Mutating an antibody Fv against a HAD family hydrolase

The target was a HAD family hydrolase from Burkholderiaceae: MSIKGILFDAYGTLCDIRDKRRPFAKLVQASPDRQRARDLVMTRPFDLREAAREFDVDGVDLDVLEDDLAAELASIELFEEVSEVLKHLRAGGLRLGVVSNLAQPYAEPLLRLLPFDLDAYAWSFSVGSLKPDSAIFTAALDMLDLSPDEILMVGDTFDADYEGARKSGMHALHLDREGVSERPVPTIMTLRKLTDYAPG

The starting Fv, with heavy (H:) and light (L:) chains each numbered sequentially, was: VH: QVQLQESGPGLVKPSQTLSLTCSFSGFSLPISKLDAGWIRQPSGKGLEWLAYIDLDDYTSYNPSLKSRLTISKDTSKNQVSLKITSVTAADTAVYFCARVKVTSIDYWGQGTLVTVSS VL: DIQMTQSTSSLSASVGDRVTITCRASQRIEHFLAWYQQKPGKAVKLLIYYASNLQSGVPSRFSGSGSGTDYTLTISSLQQEDFATYFCQQAFIFPRTFGQGTKLEIK

All structures and changes in binding described here were predicted by computation, and none was measured.

The first mutant changed I to G at position L:93 and greatly underperformed the reference, meaning the best design so far, initially the starting Fv. L:I93 had rested against target P184 and V185, in a loop, and the mutant could not be placed reliably on the target. Glycine probably removed a useful nonpolar contact, and may also have loosened CDR-L3.

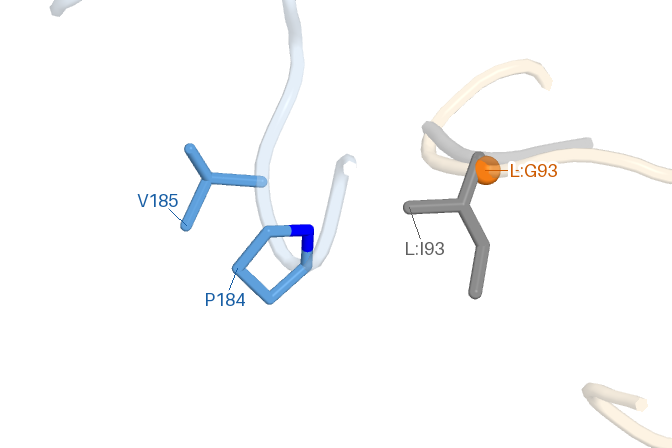
I to G at L:93 beside target P184 and V185, with old side chains gray, new ones orange and target residues blue throughout the close-ups. Throughout, dashed lines are the polar contacts of just the one model drawn; only those that persist from model to model count as bonds in the text.

Changing E to W at position L:30 led to severe underperformance in silico. This CDR-L1 glutamate had formed a salt bridge with R166 on a target helix. No dependable complex emerged with tryptophan, whose bulky, neutral ring presumably could not replace the charge pair.

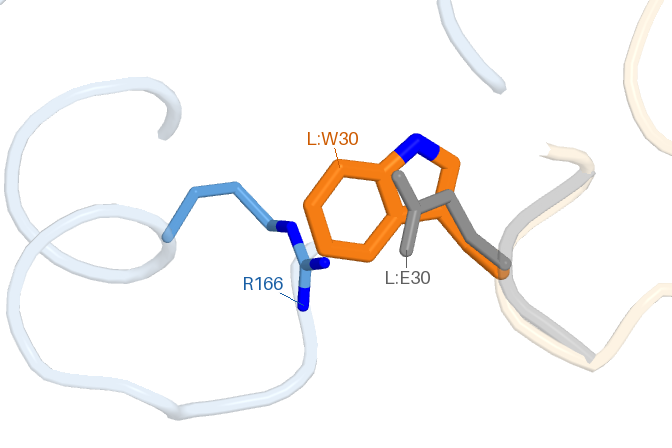
E to W at L:30 near target R166, with the mutant laid onto the reference pose.

A mutant with V to N at position H:102 fell far below the reference. From CDR-H3, the valine had touched target K193, D196 and Y197, with a backbone hydrogen bond to D196. The new contacts were uncertain, but a polar amide is costly to bury and likely suited this spot poorly.

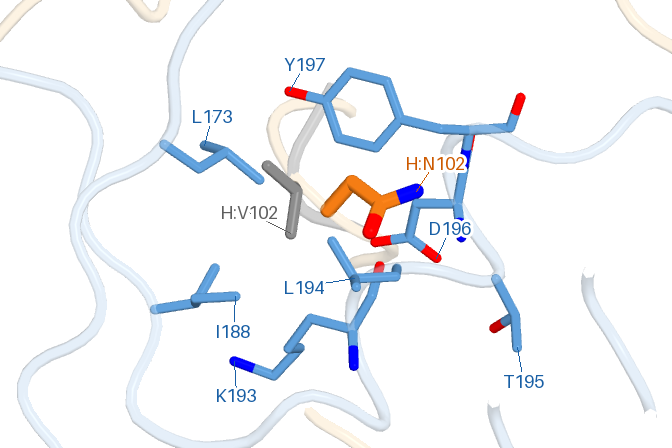
V to N at H:102, overlaid on the reference pose among target residues including K193, D196 and Y197.

F to L at position L:92 and I to Y at position L:93 together underperformed by a wide margin. The original CDR-L3 pair had covered a nonpolar target stretch, L:F92 against V185 and P186, and L:I93 against P184 and V185. The mutant's placement was unresolved. Shape may have mattered as well as hydrophobicity, though neither mutation could be blamed alone.

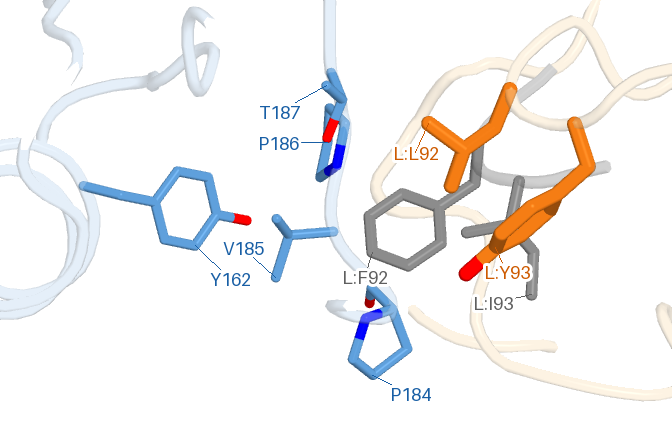
F to L at L:92 and I to Y at L:93 beside target P184, V185 and P186.

With V to L at position H:102, the mutant performed on a par with the reference in silico. Leucine kept the backbone hydrogen bond and the contacts with target D196 and Y197, while trading K193 for L173 and I188. Elsewhere, H:L55 gained packing against target R192, H:D35 lost its packing against K193, and H:T103 lost Y197. These shifts may have cancelled out, and valine was retained.

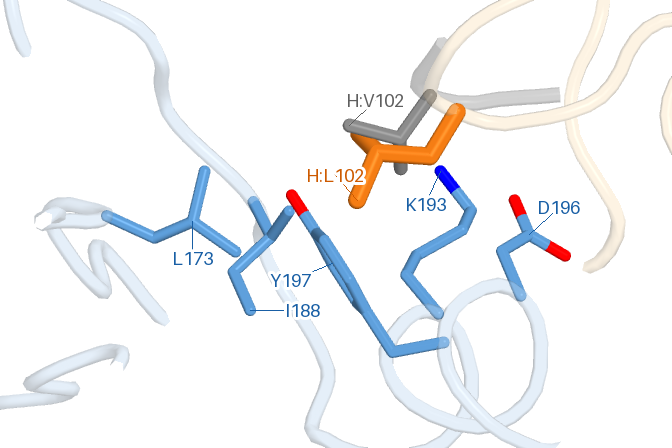
V to L at H:102 with target L173, I188, K193, D196 and Y197.

The next mutant, Y to K at position H:58, underperformed. The CDR-H2 tyrosine had lain against target M189, and the lysine version gave no trustworthy arrangement. Methionine packs well against aromatic rings, so a flexible, charged side chain was plausibly a poorer partner.

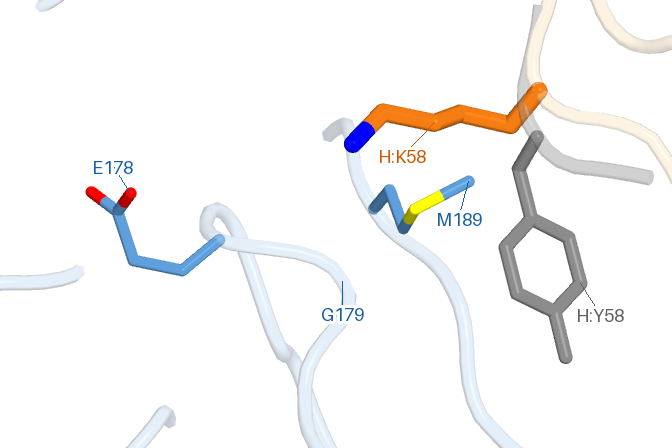
Y to K at H:58 near target E178, G179 and M189.

Y to F at position H:58, combined with E to K at position L:30, also underperformed in silico. What became of their respective contacts with target M189 and R166 was unclear. Phenylalanine preserved the ring, whereas lysine would face arginine with a like charge. That made the charge reversal the likelier cause, although it was not tested alone.

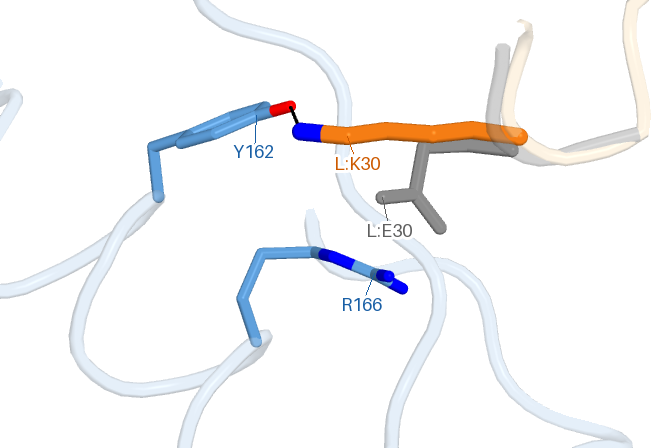
E to K at L:30 near target Y162 and R166.

Mutating D to W at position H:35 left the design far behind the reference. This CDR-H1 aspartate had packed against target K193 and, like H:D54, formed a salt bridge with it. No reliable pose was found, but lost charge and added bulk were both plausible causes.

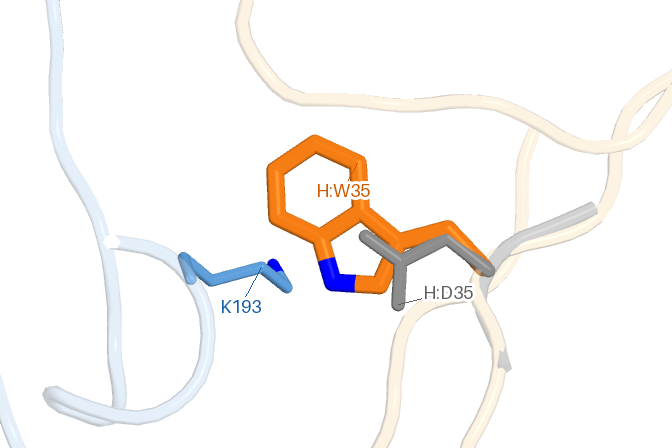
D to W at H:35 near target K193, with the mutant superimposed on the reference pose.

A mutant pairing K to R at position H:101 with T to I at position H:103 outperformed the reference in silico. H:R101 kept the packing and salt bridge with target D196 and added a hydrogen bond to the backbone of T195. H:I103 kept the contact with target Y197 and also reached D196. Arginine's extra hydrogen bond donors and isoleucine's larger nonpolar surface could each have helped CDR-H3 fit this helix, but their contributions were not separated. Both mutations were carried into the new reference.

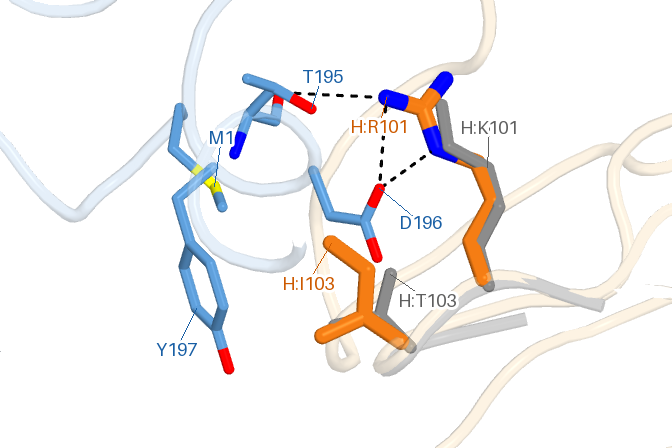
K to R at H:101 and T to I at H:103 beside target T195, D196 and Y197.

On that background, V to M at position H:102 underperformed. Valine now touched target I188, K193 and D196. Methionine kept I188, D196 and the backbone hydrogen bond but exchanged K193 for P186, suggesting that its long, flexible chain fitted less well than compact valine.

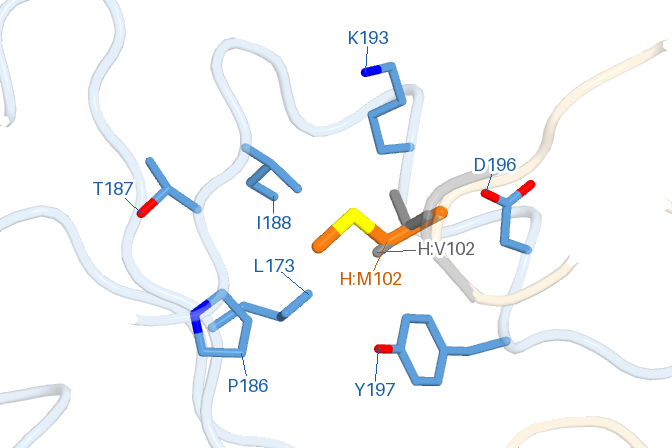
V to M at H:102 among target residues including P186, I188, K193 and D196.

The mutation D to E at position H:35 underperformed heavily. Aspartate had supplied a salt bridge to target K193, while the glutamate complex could not be modelled with confidence. Since the charge was unchanged, the site appeared sensitive to even one extra methylene group.

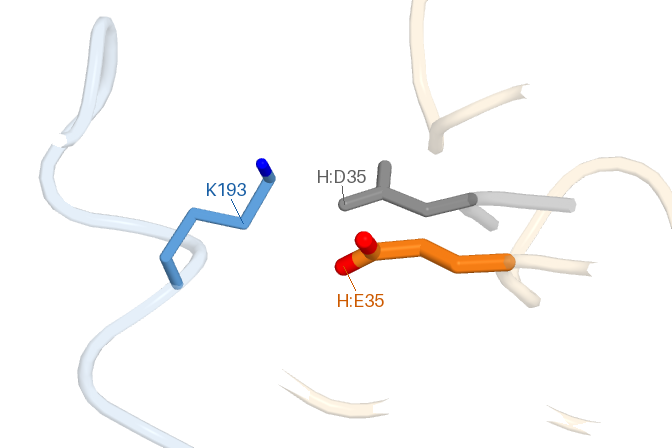
D to E at H:35 beside target K193.

Y to V at position H:58 came with N to I at position L:53, and the reference far outperformed this pair. H:Y58 had packed against target M189, and L:N53 in CDR-L2 had touched target M1 and hydrogen bonded to its backbone. The mutant's geometry was uncertain. Losing the ring, the polar amide or both could have been responsible.

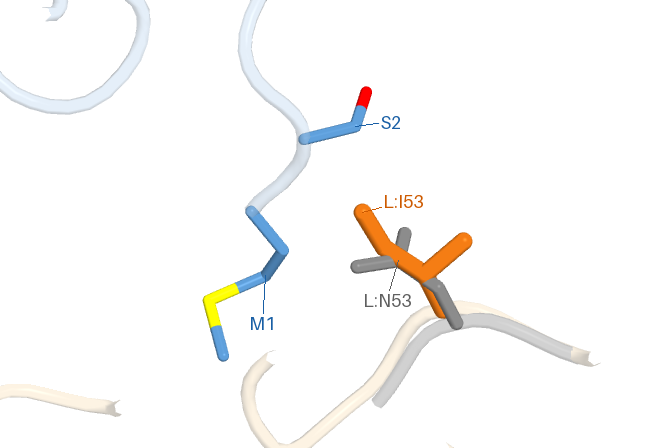
N to I at L:53 near target M1 and S2.

Changing F to Y at position L:32 gave a mutant that greatly outperformed the reference in silico. The CDR-L1 phenylalanine had contacted target L173 and P186. Tyrosine gave up L173, kept P186, and both packed against and hydrogen bonded to target Y197, which H:V102 now touched as well. The added hydroxyl probably supplied a polar anchor while preserving aromatic packing. This mutant became the reference.

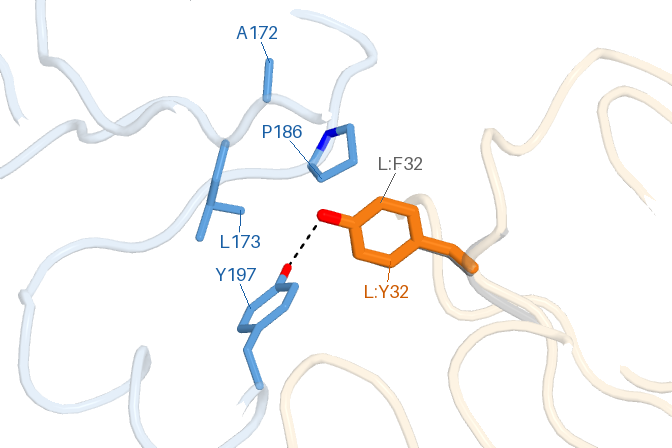
F to Y at L:32 with target A172, L173, P186 and Y197.

I to V at position H:103 together with Y to D at position L:32 underperformed by a large margin. Both original residues had contacted target Y197, and L:Y32 had also covered P186. No convincing pose remained. Aspartate would put a charge where a ring had packed, though the smaller valine may have contributed too.

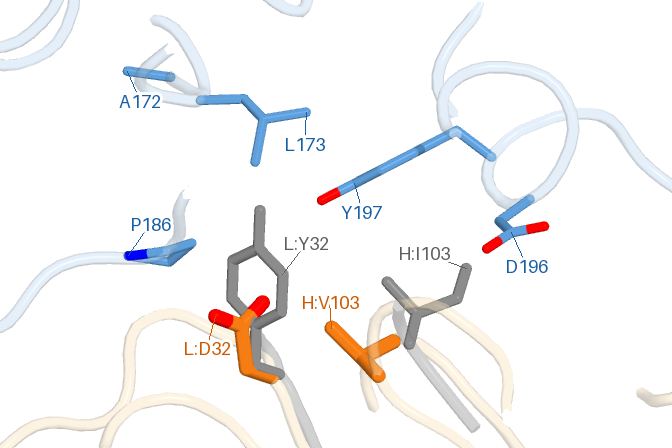
I to V at H:103 and Y to D at L:32, overlaid on the reference pose near target P186, D196 and Y197.

Another mutant joined I to V at position H:103 with Y to V at position L:49, and it strongly underperformed. H:I103 had leaned on target Y197, whereas the framework residue L:Y49 had no consistent target contact. With the new complex poorly defined, the contacts did not explain so large a loss. L:Y49 may have supported the neighbouring loops.

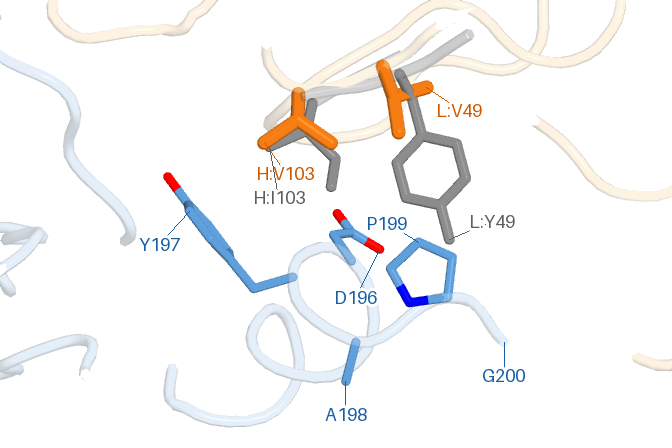
I to V at H:103 and Y to V at L:49 near target D196 through G200.

V to L at position H:102, made on the current reference, underperformed sharply in silico. Leucine kept target I188, D196, Y197 and the backbone hydrogen bond, and swapped K193 for L173. H:L55 also lost its packing against target K193, as did L:Y32 against Y197. A mutation that had been neutral earlier was now costly, perhaps because the revised interface left less room for a larger side chain.

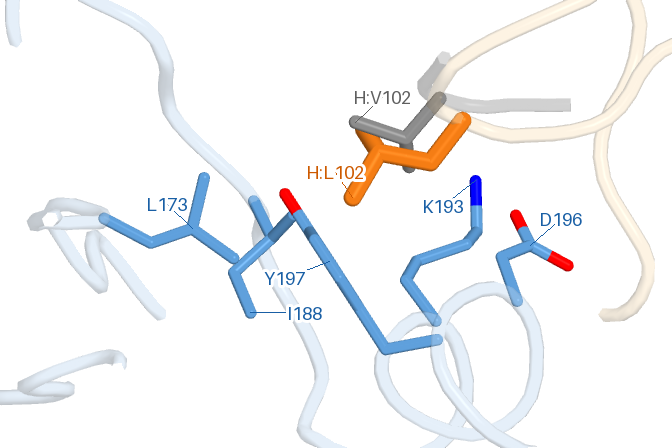
V to L at H:102 amid target L173, I188, K193, D196 and Y197.

The best design overall carried K to R at position H:101, T to I at position H:103 and F to Y at position L:32. It far outperformed the starting Fv in silico, and its interface was confidently predicted.

Its sequence was: VH: QVQLQESGPGLVKPSQTLSLTCSFSGFSLPISKLDAGWIRQPSGKGLEWLAYIDLDDYTSYNPSLKSRLTISKDTSKNQVSLKITSVTAADTAVYFCARVRVISIDYWGQGTLVTVSS VL: DIQMTQSTSSLSASVGDRVTITCRASQRIEHYLAWYQQKPGKAVKLLIYYASNLQSGVPSRFSGSGSGTDYTLTISSLQQEDFATYFCQQAFIFPRTFGQGTKLEIK

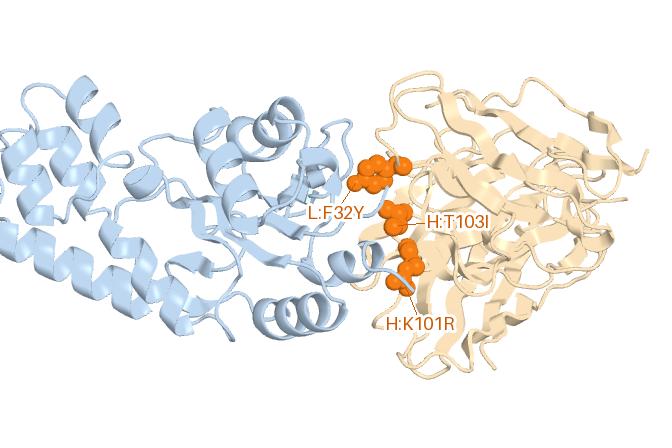
The whole final complex, with the target pale blue, the binder pale orange and the mutated side chains H:R101, H:I103 and L:Y32 as orange spheres.

The predictions favored a binder that matched this target's charges: short acids at H:35 and H:54 for K193, a basic residue at H:101 for D196, and glutamate at L:30 for R166. Around target Y197, they favored compact valine at H:102, isoleucine at H:103 (introduced together with H:R101) and, most clearly, tyrosine at L:32, which offered both a ring and a hydrogen bond. The target's nonpolar loop residues were best served by L:F92 and L:I93 over P184 to P186, and by H:Y58 against M189. L:H31 and L:Y50 covered target H171, although these, like H:D54, were never varied.

The predictions disfavored removing or reversing paired charges, lengthening the acid at H:35, stripping or reshaping the side chains that covered nonpolar patches, and putting a polar or larger residue at H:102. Even leucine, tolerated there at first, was disfavored once its neighbours had changed.